# Shaping an antibody against a T9SS sorting domain protein

The target is a T9SS type A sorting domain-containing protein from the Bacteroidota/Chlorobiota group, or possibly one domain of it. The site spans strands and loops that mix hydrophobic and charged side chains.

Target sequence: MHSPTSAKREAPWTAPEVAEVVVAPNPTNGKTIIRCTAVAVPEAVVDIVDLQGNIVATQRGVTTADKTLEVEFNASDVAAGTYHYRVSADRKQLATGSFTVIK

Starting antibody Fv: VH: EVKLHQSGAELVNPGASVKISCKAPGYTFIYLNMEWVKQRPGHGLEWIGEIDPGNGETNYNEKFKDKATFTADTSSNTAYMQLSSLTSDDSAVYYCAKGSSKYWGQGTTVTVSS VL: DIELTQSPSSMYASLGERVTITCKASQDVRKMLNWFQQKPGKSPKTLIYHADFLKDGVPSRFSGSGSGQDYSLIISSLEFEDMGIYYCLQYYSVPLTFGGGTKLELK

Predicted starting complex, target first:
């Protein structure tokens, strides 16, 4: 636990969380948007992962001038259940979370 | 757009050292690794290594770990590569790059006089 | 180290022709592979990242495909400004490694 270059001057820091992520609609029965704010990278890859660890979709996200990154996921082709999103830049994970697909 | 700006060309003597700078936009400086790449005619592109400016961690290609040293200065959003004990084999164009070589600097030519 | 083998090493092609350049990795790189173009005296310009994502500002005639060990860069209809040398790069594991390049020349 070192290197507070992106953090407040007193806190030890590992890697900064990129952003708050909102998935809407959640639950979803079709299309949903994974929206990241305060994104400090110009682009990211968003993986959608099932509970077995399989990647069921991979989407390109490009960061807008207001530091927002959005990707669309179409849940029509996947089974109902809990899914994870994973936002990464290159070899670094920036955010992760979950959402629910209903049918 | 991530624009990288490198320091100018260097003409140096054998055995000397040179330090190349690469300035990046501040909003992404600590979030993407800075990488360094060597290019010589007939030798293709060689990845020298990288630094994570957010925590100072480095990864060096084994071929270059006794040749190159990386530093980063977050206050100026500038990364540096020092090349030591220069020989004619070190004459090349050196690039900085960011984000797994998605963004490239303009290159810095180093010429080691014989 | 992961070796990247590009084919062909050089080629001639006509304007409007579909061009395919391949990059074979010595092991699975999980689509963590970029394509870039370099023109004489210029710095590299990234075209494709993560195997098949077109970088912003790059013409849509460029596309990428592949997975595992086998990747391709495709130019659907060659234009004059597409002359240059094309490289692949893997970033799955350090050290990052480059292909040997493919020189594309106009007939």

Numbering is sequential along each chain. Antibody residues are marked VH or VL, and unmarked residues are the target's. All structures and binding effects here are computed, not measured, and may be mistaken.

## Design 1

Do VH Y31→F, VH N55→T, VL F53→T and VL V94→D make a weaker or stronger partner for the target?

Much weaker, by prediction, so the starting antibody remains the working design. Beforehand, VH Y31 rests on P16 and A40, while VL F53 covers V45, T58, Q59 and R60. Threonine may be too small for that strand surface, but the variant cannot be placed reliably and no swap is isolated.

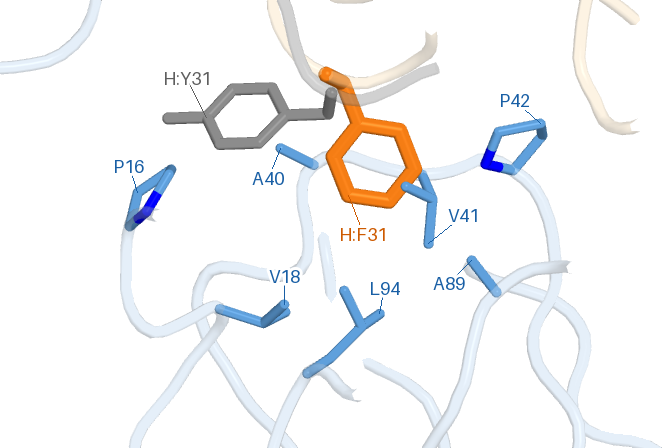
VH Y31→F is overlaid near P16 and A40, with the old side chain gray, the new one orange and target residues blue. These views use one predicted model apiece and draw its polar contacts as dashes; a bond that most other predictions lack is treated as absent in the text.

## Design 2

Is binding increased, decreased or unchanged by VH G56→D, VH G99→L and VL R30→Q?

Predicted binding is increased, and this becomes the working design. VL R30 has no steady partner, whereas in the shifted pose VL Q30 lies against I55 and hydrogen-bonds to R86 and the G53 backbone. A neutral amide plausibly sits beside R86 more easily than a positive charge. VH D56 only grazes R9, and VH L99, like the glycine, grazes D90, though either may contribute.

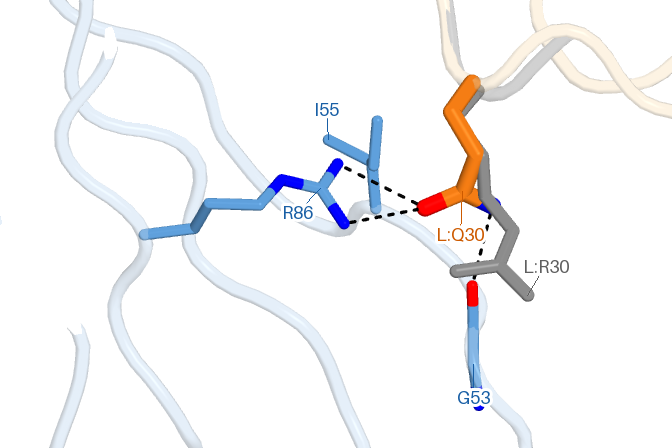
VL R30→Q is overlaid beside G53, I55 and R86.

## Design 3

Could VH L32→V and VL S93→D give a tighter hold?

No, a looser hold is expected, and both are dropped. VH L32 presses on A89 and D90, but the shorter valine keeps only D90. VL D93 loses serine's faint touch on R91. Reduced packing may outweigh a new backbone hydrogen bond between VH N33 and D90.

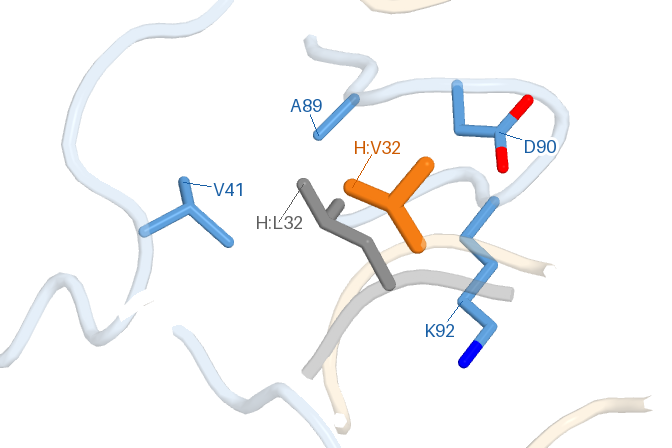
VH L32→V is shown with A89 and D90.

## Design 4

In which direction do VH L32→I, VH G54→S, VL Y49→F and VL L96→F push binding?

Sharply downward in the prediction, so the working design stands. Phenylalanine lacks the hydroxyl with which VL Y49 probably bonds to R60. The replaced leucines also supply packing, VH L32 against A89 and D90 and VL L96 against R91. Without a dependable pose, the cause stays open.

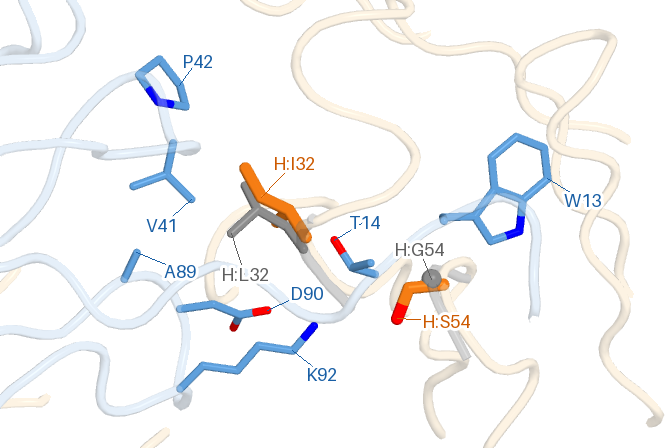
VH L32→I and VH G54→S appear with W13, A89 and D90.

## Design 5

Do VH Y31→I, VH N55→W, VL Y49→E and VL V94→Y favour binding or disfavour it?

They are predicted to disfavour it strongly, and none is kept. The swaps remove VH Y31 from A15 and A40 and replace VL Y49, which hydrogen-bonds to R60. Bulky rings near R9 and R91 might also crowd the interface, but no trustworthy pose emerges to show this.

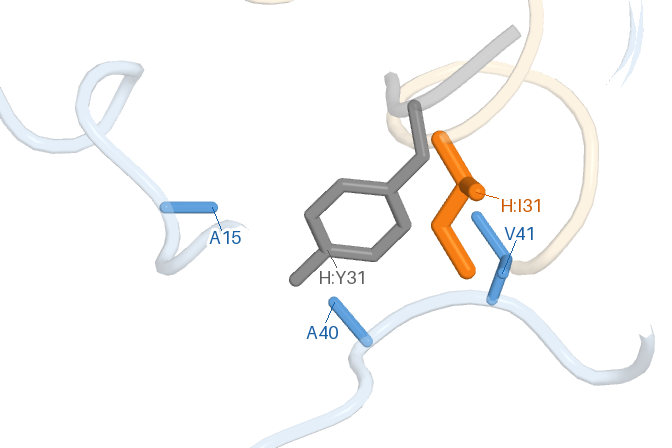
VH Y31→I is overlaid near A15, A40 and V41.

## Design 6

What is the net effect of VH N33→F and VH G54→E?

A net gain in modelled binding, and both join the working design. VH N33 merely brushes the D90–K92 loop, whereas phenylalanine packs against R91 and K92, probably along their hydrocarbon stems. VH E54 trades glycine's slight contact with W13 for a salt bridge to K92. Either swap could explain the gain.

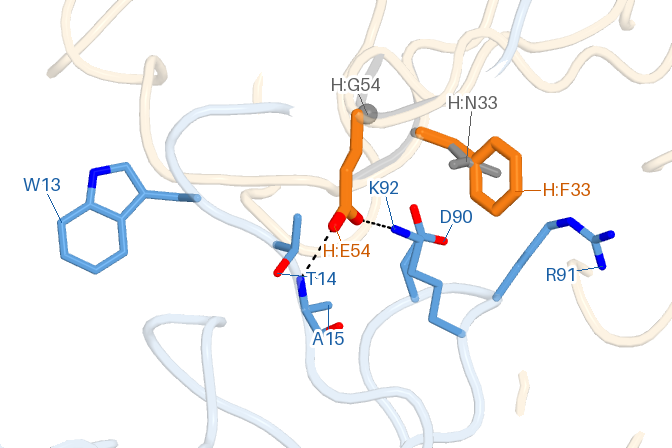
VH N33→F and VH G54→E appear with W13, R91 and K92.

## Design 7

Is the variant with VH N55→D, VH D56→G and VL Q30→R a weaker or stronger partner?

Far weaker, the prediction suggests, so it is set aside. Neither VH position holds the target steadily, before or after. As the pose shifts, VL R30 loses glutamine's hydrogen bonds to G53 and R86 and its packing on I55. It also puts positive charge against R86, making repulsion a likely contributor.

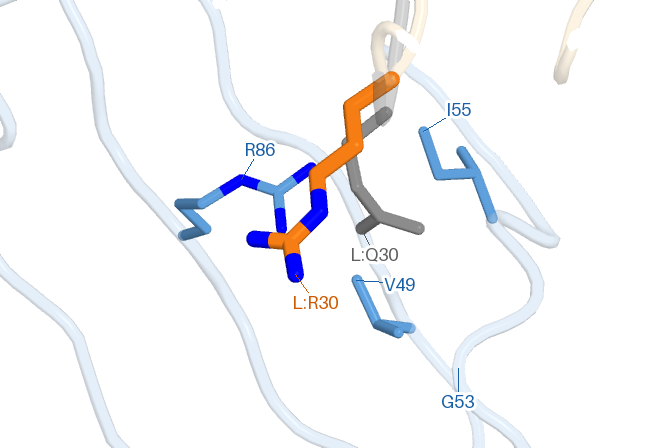
VL Q30→R is shown with G53, I55 and R86.

## Design 8

Do VL Q30→R and VL Y91→F leave binding increased, decreased or unchanged?

Greatly decreased, as computed, and neither carries forward. Arginine keeps I55 this time, but again exchanges hydrogen bonds for like charge near R86. VL Y91 nestles against D90 and R91, while phenylalanine scarcely reaches R91. The arginine shared with design 7 is the natural suspect, although it comes with other swaps in both.

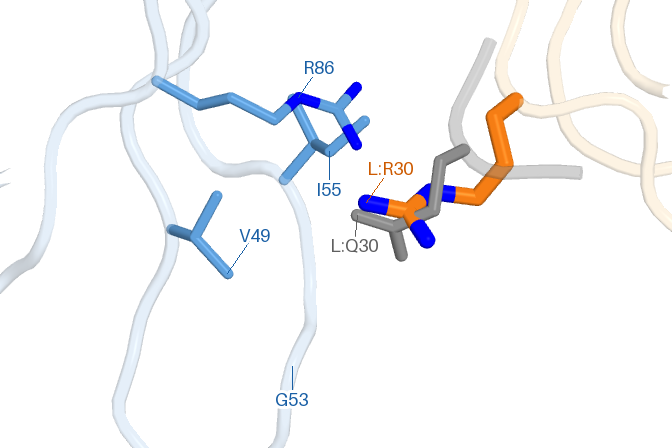
VL Q30→R appears among V49, G53, I55 and R86.

## Design 9

Could VH T28→L, VH S101→L, VL K55→M and VL Y92→W tighten the hold?

Yes, a tighter hold is predicted, making this the working design. Direct contacts explain little: VH L28 now skims P42, VL W92 skims R91 as tyrosine does, and the others still lack steady partners. The benefit may come from a shifted pose, which brings VH Y27 onto P42 and VH L32 onto P42 and D90, although VH E54 loses its bridge to K92.

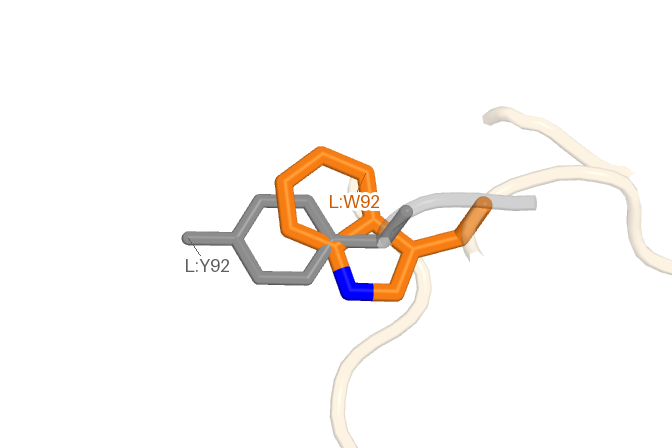
VL Y92→W is shown with no target residue close enough to draw.

## Design 10

Which way do VH L28→I, VH D52→S, VH K102→Y and VL F53→I move binding?

Predicted binding falls steeply, and the working design stays. The salt bridges from VH D52 to K92 and from VH K102 to E43 disappear. VL I53 keeps T58 and R60 but loses the ring's reach to V45 and Q59. These losses probably outweigh gains such as VH I28 settling onto P42.

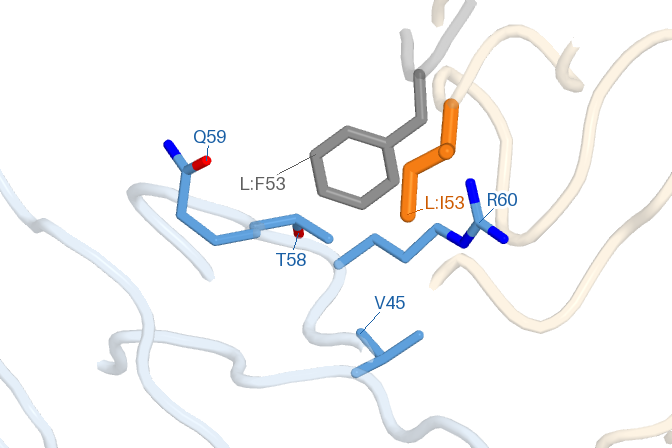
VL F53→I is shown with V45, T58, Q59 and R60.

## Design 11

Is binding favoured or disfavoured by VH K102→N, VL Y49→L and VL V94→W?

Heavily disfavoured, by prediction, so all are discarded. Neutral asparagine cannot reproduce the salt bridge from VH K102 to E43. VL Y49 only lightly touches E43 and V45, as VL V94 does R91. The variant has no convincing pose, so the lost charge is only a possible cause.

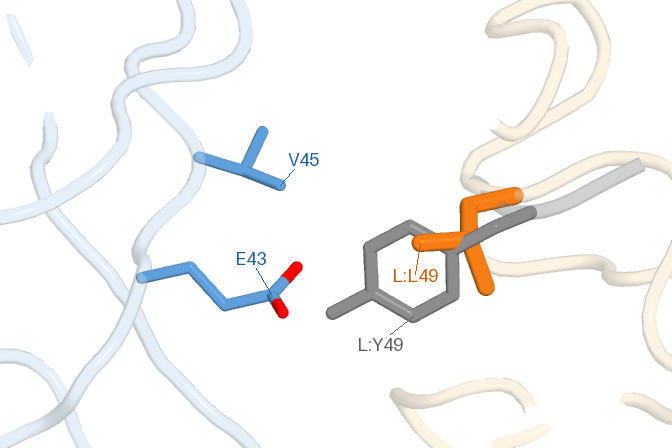
VL Y49→L is overlaid beside E43 and V45.

## Design 12

What net effect follows from VH L32→G and VL F53→V?

A large net loss is predicted, and neither is retained. Glycine removes the side chain lying against V41, P42 and D90, while valine shrinks the one spanning V45, T58, Q59 and R60. Lost packing is a reasonable inference, though the variant's placement is uncertain.

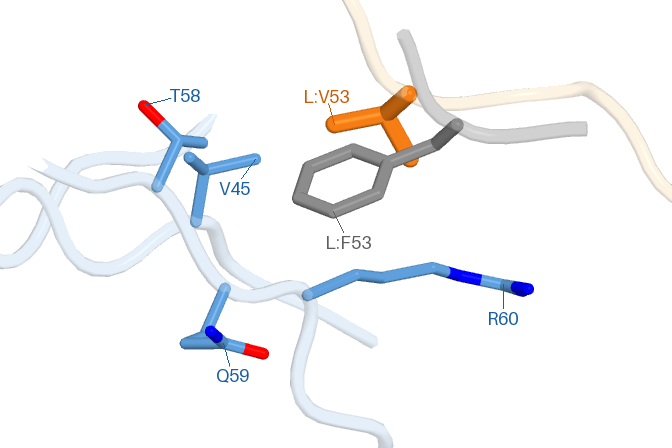
VL F53→V appears with V45, T58, Q59 and R60.

## Design 13

Do VH Y31→H, VH F33→N, VH L99→R and VH K102→A yield a weaker or stronger partner?

Weaker, as modelled, so the working design is unchanged. VH H31 preserves tyrosine's contacts and adds V41, but VH N33 gives up the ring's packing on D90 and K92. VH A102 loses the E43 salt bridge while VH R99 forms its own, which may cushion the loss.

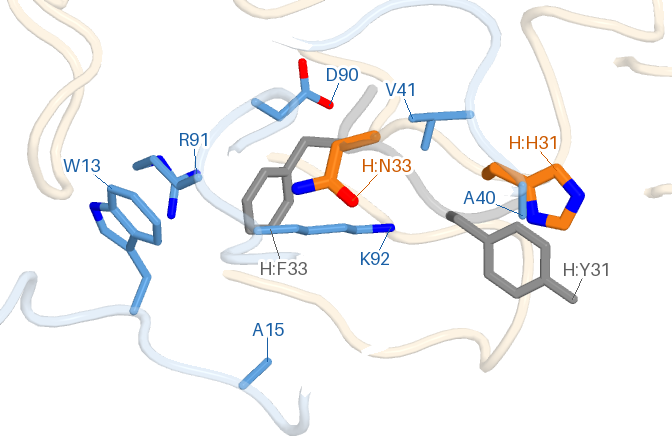
VH Y31→H and VH F33→N appear with A40, V41, D90 and K92.

## Design 14

With VH K102→H, VL Q30→E and VL S93→E, does binding increase, decrease or stay unchanged?

It is expected to decrease greatly, and none is adopted. Mostly neutral histidine is probably a poor substitute for lysine opposite E43. The glutamates might seem suited to R86, which VL Q30 hydrogen-bonds, and R91, which VL S93 brushes, but no reliable pose supports either pairing.

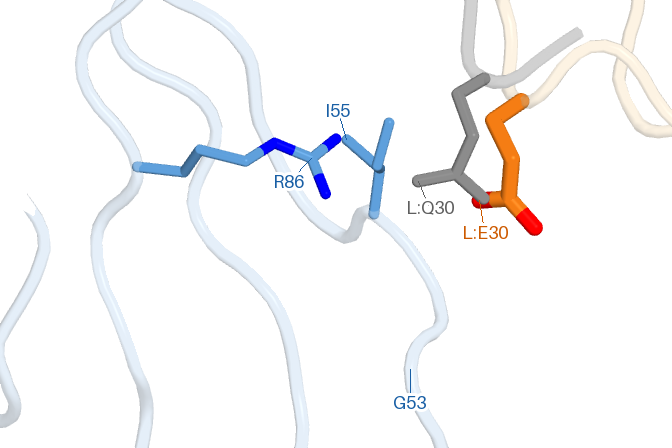
VL Q30→E is overlaid near G53, I55 and R86.

## Design 15

Could VH L28→I and VL H50→V strengthen the antibody's hold?

No, the computed hold is much looser, and both are left behind. VH I28 skims P42 just as leucine does. VL V50 still meets V45 but cannot make histidine's hydrogen bond to D47. The pose shifts, and the bonds from VL Q30 to R86 and VL K31 to T58 also vanish, suggesting that histidine helps position VL.

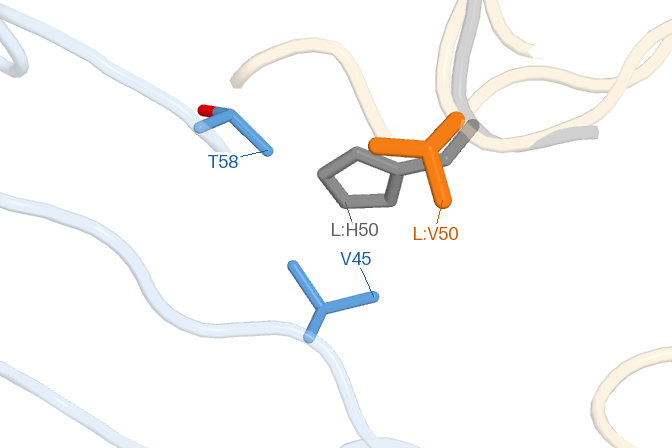
VL H50→V is overlaid beside V45 and T58.

## What does this target want?

Design 9 is the best overall, with far better predicted binding than the start. It carries T28→L, N33→F, G54→E, G56→D, G99→L and S101→L in VH, and R30→Q, K55→M and Y92→W in VL.

Final sequence: VH: EVKLHQSGAELVNPGASVKISCKAPGYLFIYLFMEWVKQRPGHGLEWIGEIDPENDETNYNEKFKDKATFTADTSSNTAYMQLSSLTSDDSAVYYCAKLSLKYWGQGTTVTVSS VL: DIELTQSPSSMYASLGERVTITCKASQDVQKMLNWFQQKPGKSPKTLIYHADFLMDGVPSRFSGSGSGQDYSLIISSLEFEDMGIYYCLQYWSVPLTFGGGTKLELK

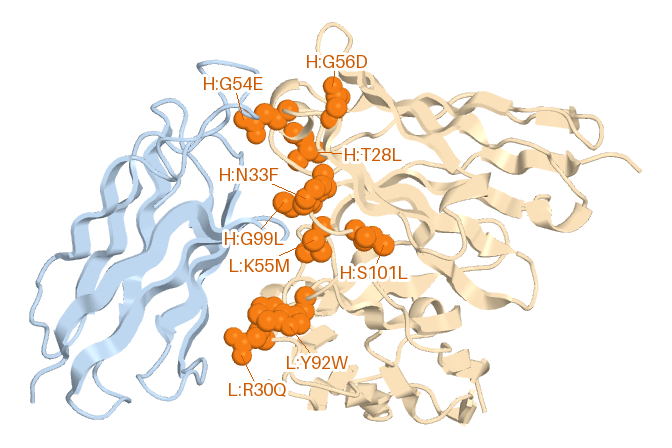
The final complex shows the target in pale blue, the antibody in pale orange and side chains that differ from the start as orange spheres.

Because swaps come in groups, the preferences at each position are inferences. Around the D90–K92 loop, the predictions favour an aromatic VH F33, with acidic VH E50 and VH D52 facing R91 and K92. They also favour a full-sized hydrophobic VH L32 against V41 and P42, and a positive partner for E43, supplied by VH K102.

On the VL side, they favour the broad ring of VL F53 across the strands, a hydrogen-bonding VL H50 at D47, and neutral, polar VL Q30 beside R86. They argue against placing positive charge near R86, leaving E43 without a salt bridge, or shrinking VH L32 or VL F53.